Interviewer: The target is a DUF222 domain-containing protein from an unclassified Arthrobacter.

Target sequence: MAPVGGLDAAQVLDTLKDIDEARSWLDAQEAKVVTRALDLQTEHTRHDPRDWGYEKTVTASEVSAALHIPERTAGFLVEHSTLLTRYCPATLEALEAGKLSKRHAWAVVEEATSIPDTDPAVTADFEARLIDMALEPVKLFV

Starting minibinder: HLSPEERDFRRRRRRFKRMFGKVAYYAVKNPDDEIMEKLHDIIFGDKSFDENEKILEELYKKIQ

Designer: All structures, and all effects on binding, are computed rather than measured.

Interviewer: The first candidate puts F20E in the binder's helix 1, with I43M and F44N in helix 2. What happens?

Designer: F20 rests against target E111 and F126, while I43 and F44 cover a patch around target V108 and L130. The modelled interaction gets far weaker, with no reliable placement of the binder. Trading two aromatic rings for polar groups probably costs hydrophobic packing.

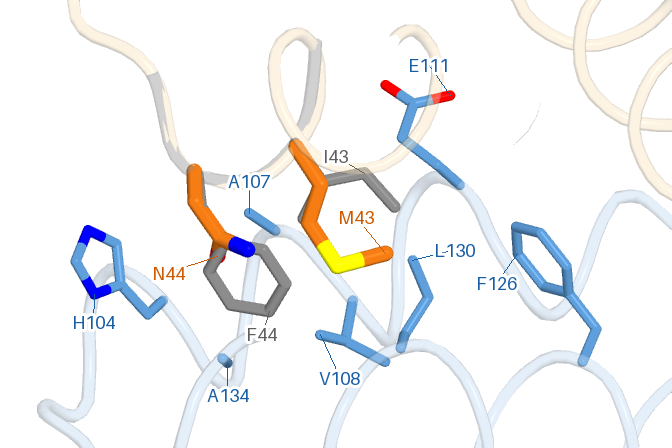
Binder I43M and F44N on the earlier design's pose, near target V108 and L130, with old side chains gray, new ones orange and target residues blue. Only one of the repeated predictions is pictured each time, with dashes for its possible hydrogen bonds; the description keeps to bonds found in a majority of the models.

Interviewer: Back on the starting design, what about F20H, Y25H and I43W?

Designer: F20 and I43 both meet target E111, and Y25, in helix 1, meets target I115 and V122. This is predicted to weaken binding greatly, and no convincing complex emerges. Histidine may be too polar and tryptophan too bulky, but their effects can't be separated.

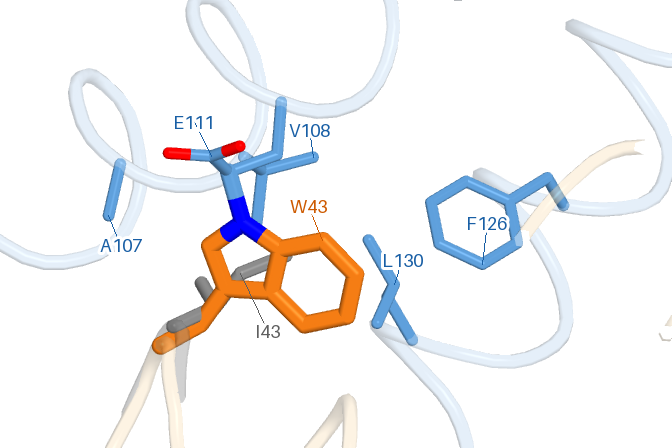
Binder I43W near target A107, V108 and L130.

Interviewer: And R13H, I43Q and G45E?

Designer: R13, in helix 1, forms salt bridges with target E110 and E111. I43 sits on the hydrophobic patch, and loop residue G45 grazes target R103. The candidate is far inferior to the start by the score, and its position is uncertain. Lost charge pairing and a buried amide could both contribute.

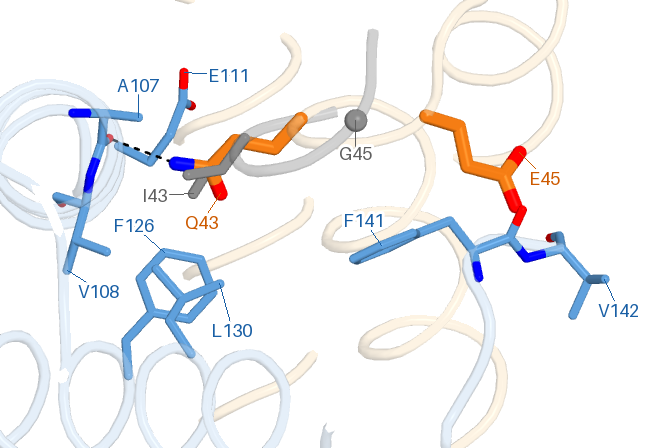
Binder I43Q and G45E with target V108, E111 and L130.

Interviewer: How do E37Q and K38A, both in helix 2, fare?

Designer: E37 lies against target M133, while K38 has no lasting partner. The pair is predicted to stabilize the complex, giving a new running best. Q37 touches the same methionine and A38 makes no steady contact, so the contacts don't explain the gain.

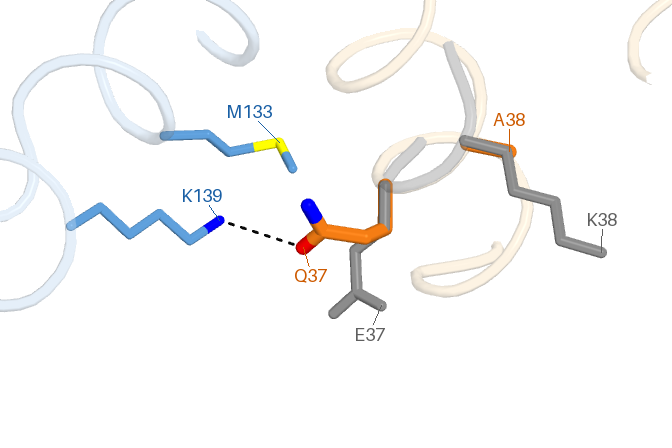
Binder E37Q and K38A with target M133 and K139.

Interviewer: What if D33E, H40F and I63V are added?

Designer: In helix 2, D33 brushes target R129, and H40 covers target L130, M133 and A134. I63, in helix 3, doesn't engage the target. The modelled interaction gets stronger, and all three carry forward. F40 keeps the histidine's partners, although a few nearby contacts drop away. Phenylalanine plausibly suits that nonpolar surface better, but it isn't tested alone.

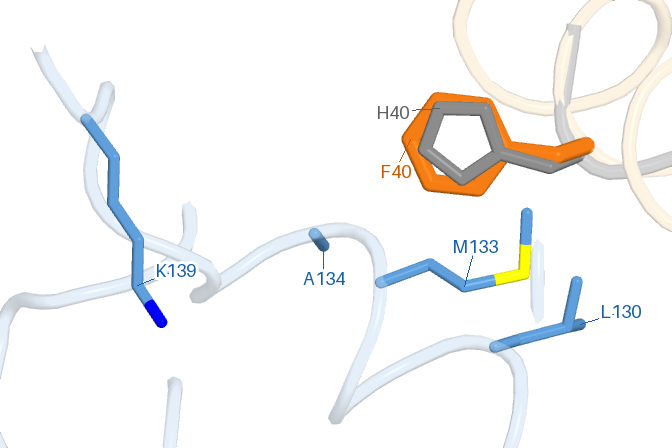
Binder H40F beside target L130, M133 and A134.

Interviewer: What comes of V23T, Q37M and F40H?

Designer: V23, in helix 1, has no regular contact, Q37 now only skims target M133, and F40 occupies that nonpolar surface. The result is inferior to the running best by the score. M37 reaches target M133 and F141, and H40 retains the ring's neighbors, but binder D46 loses its salt bridge to target R103. This fits a preference for phenylalanine at 40.

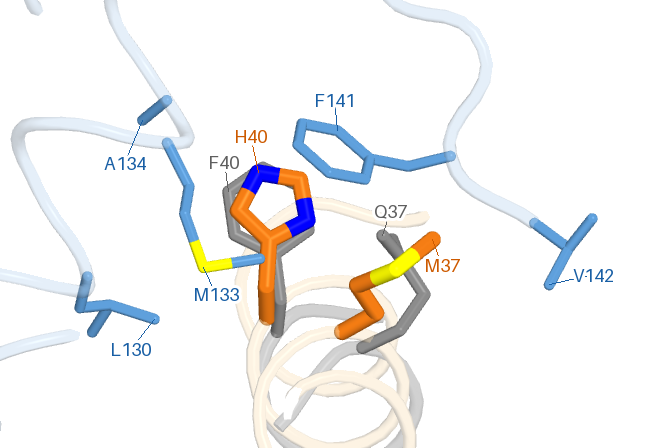
Binder F40H and Q37M near target L130, M133 and F141.

Interviewer: How about K17Y, G21A and D46Y?

Designer: In helix 1, K17 pairs with target E110, hydrogen-bonds to its backbone and touches target S114, which G21 also grazes. D46, in a loop, pairs with target R103. These substitutions are predicted to destabilize the complex severely. Y17 lies on target E111 and S114, A21 on target I115, and Y46 on target R103, while binder R13 and F16 lose target E111. The new packing apparently can't replace the salt bridges.

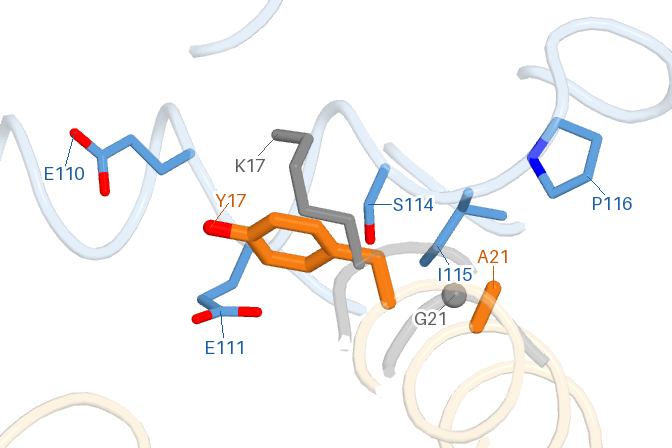
Binder K17Y and G21A near target E110, S114 and I115.

Interviewer: What do F16R, K17N and F44Q do?

Designer: F16, in helix 1, leans on target E111, K17 holds target E110, and F44 contacts target L100, H104, V108 and A134. They are predicted to weaken binding. R16 gains a salt bridge to target E111, but binder R13 loses both of its own. N17 scarcely reaches target S114, and Q44 shifts to target F141 and V142. The gains seem too small to cover the losses.

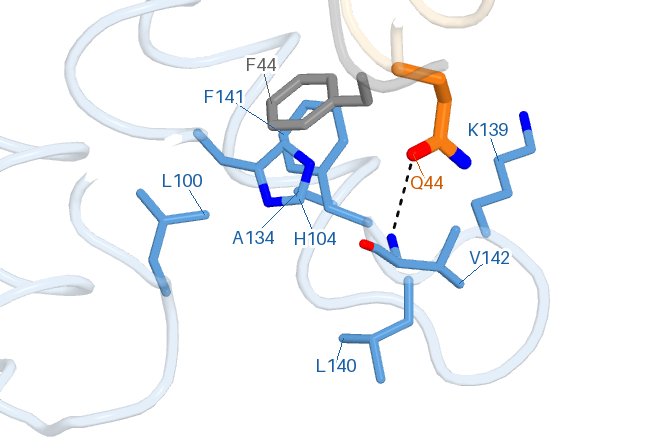
Binder F44Q with target H104, A134, F141 and V142.

Interviewer: And R13L with F16L?

Designer: Both original residues engage target E111, and R13 also holds target E110. The modelled interaction gets weaker. Neither leucine stays in contact, which suggests these shorter nonpolar side chains are a poor match for the acidic patch.

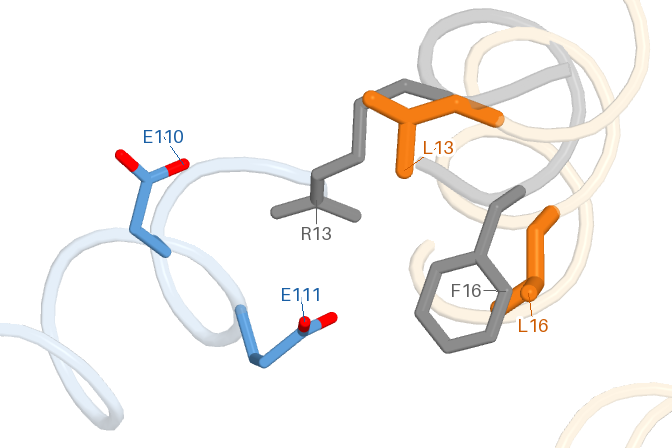
Binder R13L and F16L beside target E110 and E111.

Interviewer: Suppose the substitutions are E33D, Q37E and F40Y?

Designer: E33 and Q37 lightly touch target R129 and M133, respectively, and F40 covers target L130, M133 and A134. By the score, this candidate is inferior. Y40 keeps those partners and E37 pairs with target K139, but binder D46 lets go of target R103. That loss, or a hydroxyl on a nonpolar surface, may be responsible.

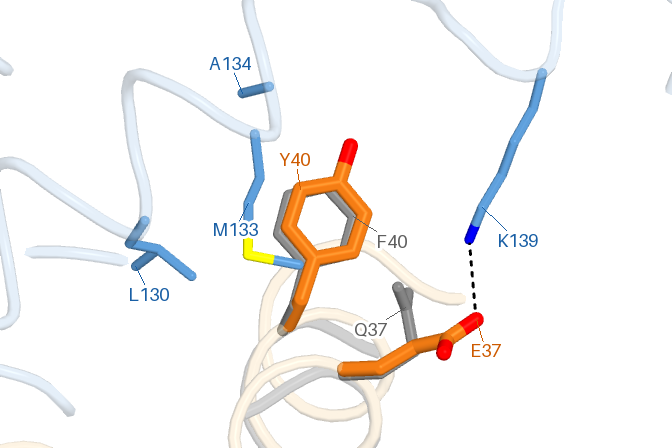
Binder F40Y and Q37E near target M133, A134 and K139.

Interviewer: What about F9Y and R10L, in helix 1?

Designer: F9 has no stable partner, and R10 sits near target R72, another positive charge. Predicted binding is essentially unchanged, so the running best stays. Neither new residue settles against the target, and the apparent repulsion probably matters little.

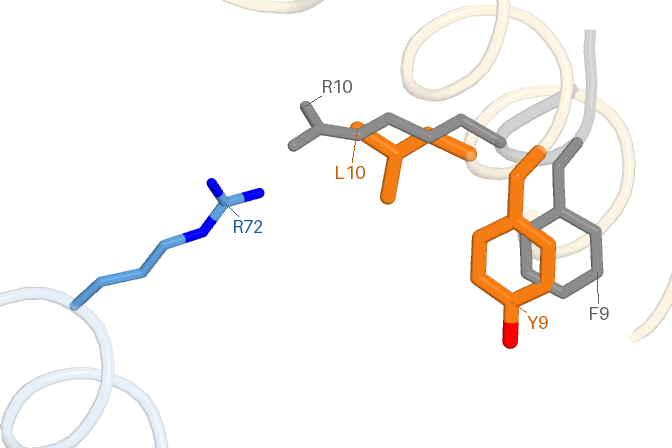
Binder R10L and F9Y with target R72.

Interviewer: How does a candidate with F40M, F44Q and G45E compare?

Designer: The two phenylalanines share target A134 and cover the surface around it, while G45 is just within reach of target R103. The modelled interaction gets much weaker, leaving no trustworthy bound structure. Removing both rings may dismantle a hydrophobic anchor, and replacing glycine could strain the loop.

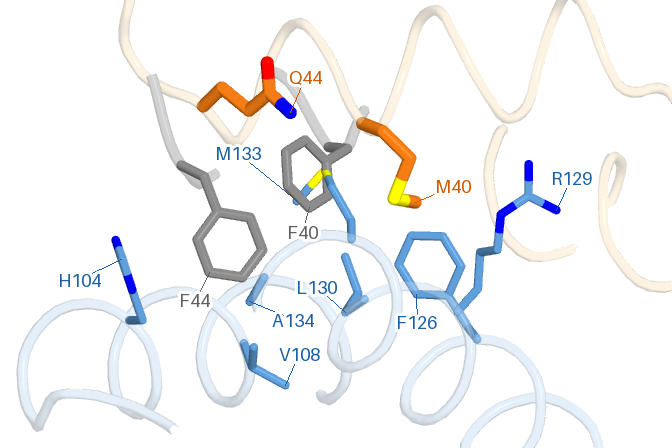
Binder F40M and F44Q near target V108, L130 and A134.

Interviewer: And F9Y, F20M and P31G?

Designer: F20 contacts target E111 and F126, whereas F9 and loop residue P31 have no steady partners. The combination is predicted to strengthen binding and becomes the running best. M20 lies against target E111 and S114. Binder M36 regains target M133 and binder F44 adds a backbone hydrogen bond with target H104, though binder Y25 leaves target I115. Flexible, nonpolar methionine may let the helices settle better, but the loop glycine could also help. F9Y made no evident difference alongside R10L.

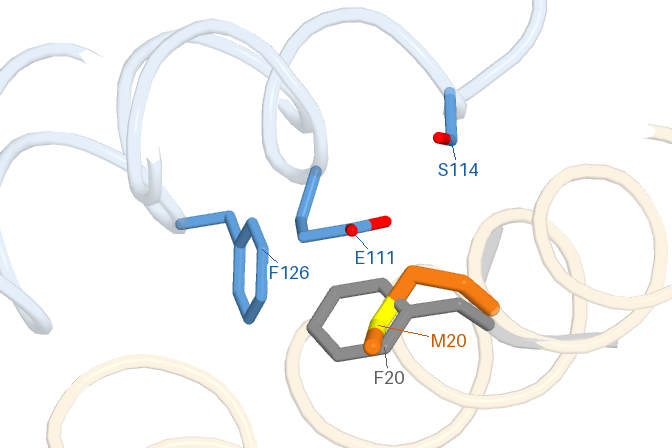
Binder F20M beside target E111, S114 and F126.

Interviewer: From there, what happens with R13A, F40A and F44Y?

Designer: R13 bridges the two target glutamates, and F40 and F44 cover the hydrophobic surface. This is far inferior by the score. A13 loses the salt bridges, A40 keeps only target M133, and binder I43 slips off target V108. Y44 hydrogen-bonds to the backbone of target L130, which presumably can't make up for two shortened side chains.

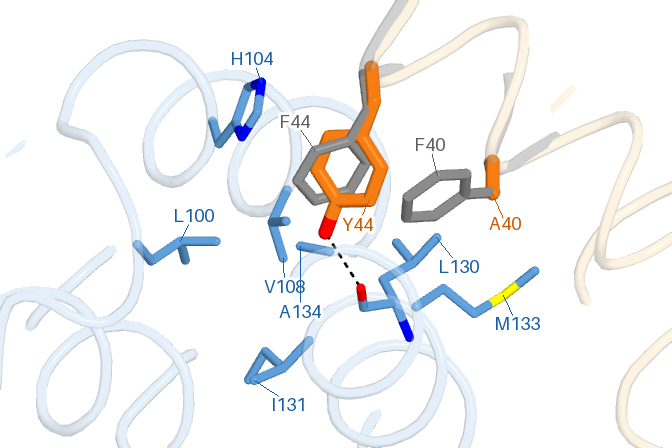
Binder F44Y and F40A near target H104, L130 and M133.

Interviewer: What about R13N and Y25L?

Designer: R13 has those same salt bridges, and Y25 now rests on target D119 and V122. The pair is predicted to destabilize the complex. N13 has no lasting contact, and L25 retains only target V122. Binder K17 picks up target E111 but loses a hydrogen bond to target S114. Reduced reach and lost charge are the likely costs.

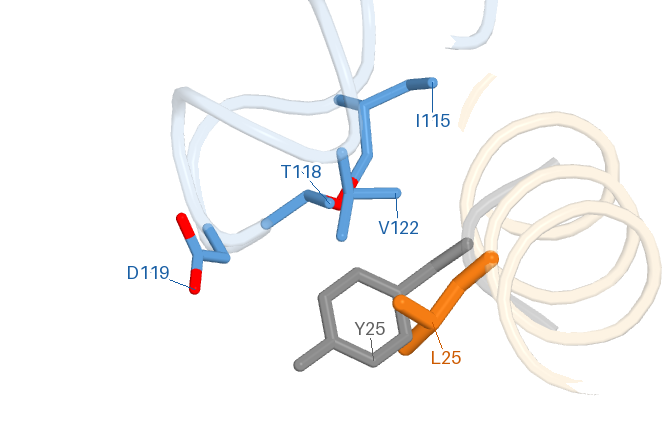
Binder Y25L beside target D119 and V122.

Interviewer: How do G21M, Y25K and M36D turn out?

Designer: G21 skims target S114 and I115, Y25 meets target D119 and V122, and M36, in helix 2, nestles among target F126, R129 and M133. They are predicted to weaken binding sharply, and the binder can't be placed with confidence. Crowding at 21 or a carboxylate beside nonpolar residues could explain it.

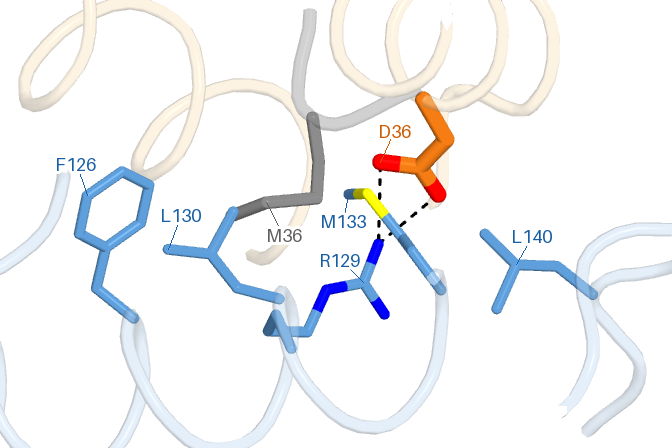
Binder M36D near target F126, R129 and M133.

Interviewer: And M36N, L39A and F44A, all in helix 2?

Designer: M36 and L39 both press on target F126, while F44 lies against target H104 and its neighbors. The modelled interaction gets far weaker. There is no dependable structure to inspect, but the helix probably loses too much hydrophobic surface.

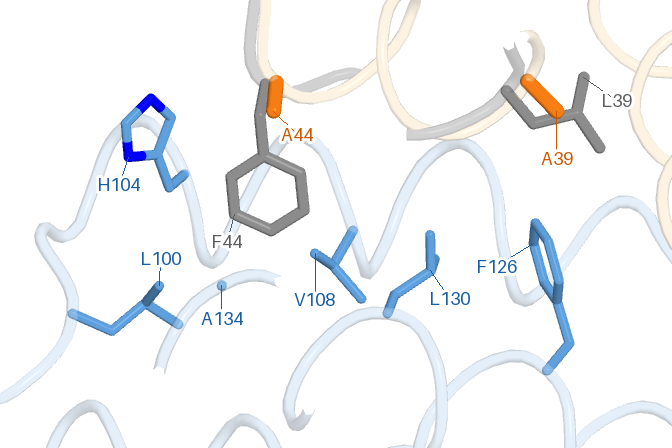
Binder F44A and L39A on the earlier design's pose, near target H104, V108 and F126.

Interviewer: What do A24L, Y25W and F40E give?

Designer: A24, in helix 1, fits against target I115 and F126, Y25 against target D119 and V122, and F40 against target L130, M133 and A134. The candidate is greatly inferior by the score, with no well-defined binding arrangement. A charge on the nonpolar surface is a likely liability, and larger residues at 24 and 25 may not fit.

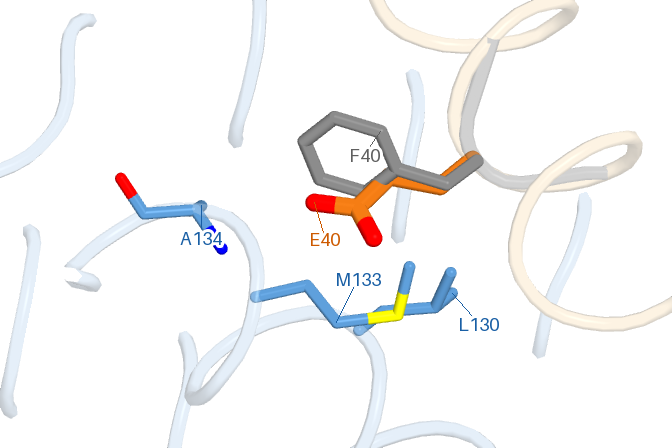
Binder F40E on the earlier design's pose, beside target L130, M133 and A134.

Interviewer: Which design is best overall?

Designer: The one carrying F9Y, F20M, P31G, D33E, E37Q, K38A, H40F and I63V. It is far superior to the start by the score, and its interface is confidently predicted.

Final sequence: HLSPEERDYRRRRRRFKRMMGKVAYYAVKNGDEEIMQALFDIIFGDKSFDENEKILEELYKKVQ

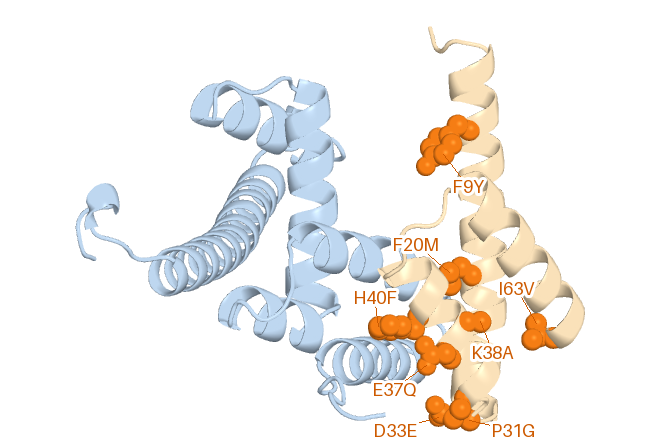
The whole final complex, with the target pale blue, the binder pale orange and side chains that differ from the start as orange spheres.

Interviewer: So what does this target want from a binder?

Designer: The predictions favor a hydrophobic face on helix 2, with binder M36, L39, F40, I43 and F44 covering target V108, F126, L130, M133 and A134. On helix 1, they favor positive R13 and K17 facing target E110 and E111, supported by aromatic F16 and Y25, nonpolar M20 and V28, and small residues at 21 and 24. At the edges of the final model, binder K29, E33 and D46 form salt bridges with target D119, R129 and R103, respectively.

The predictions argue against making the hydrophobic face polar, trimming it to alanine, or giving up the positive charges at 13 and 17. Since every candidate changes several residues together, each single-position preference remains an inference.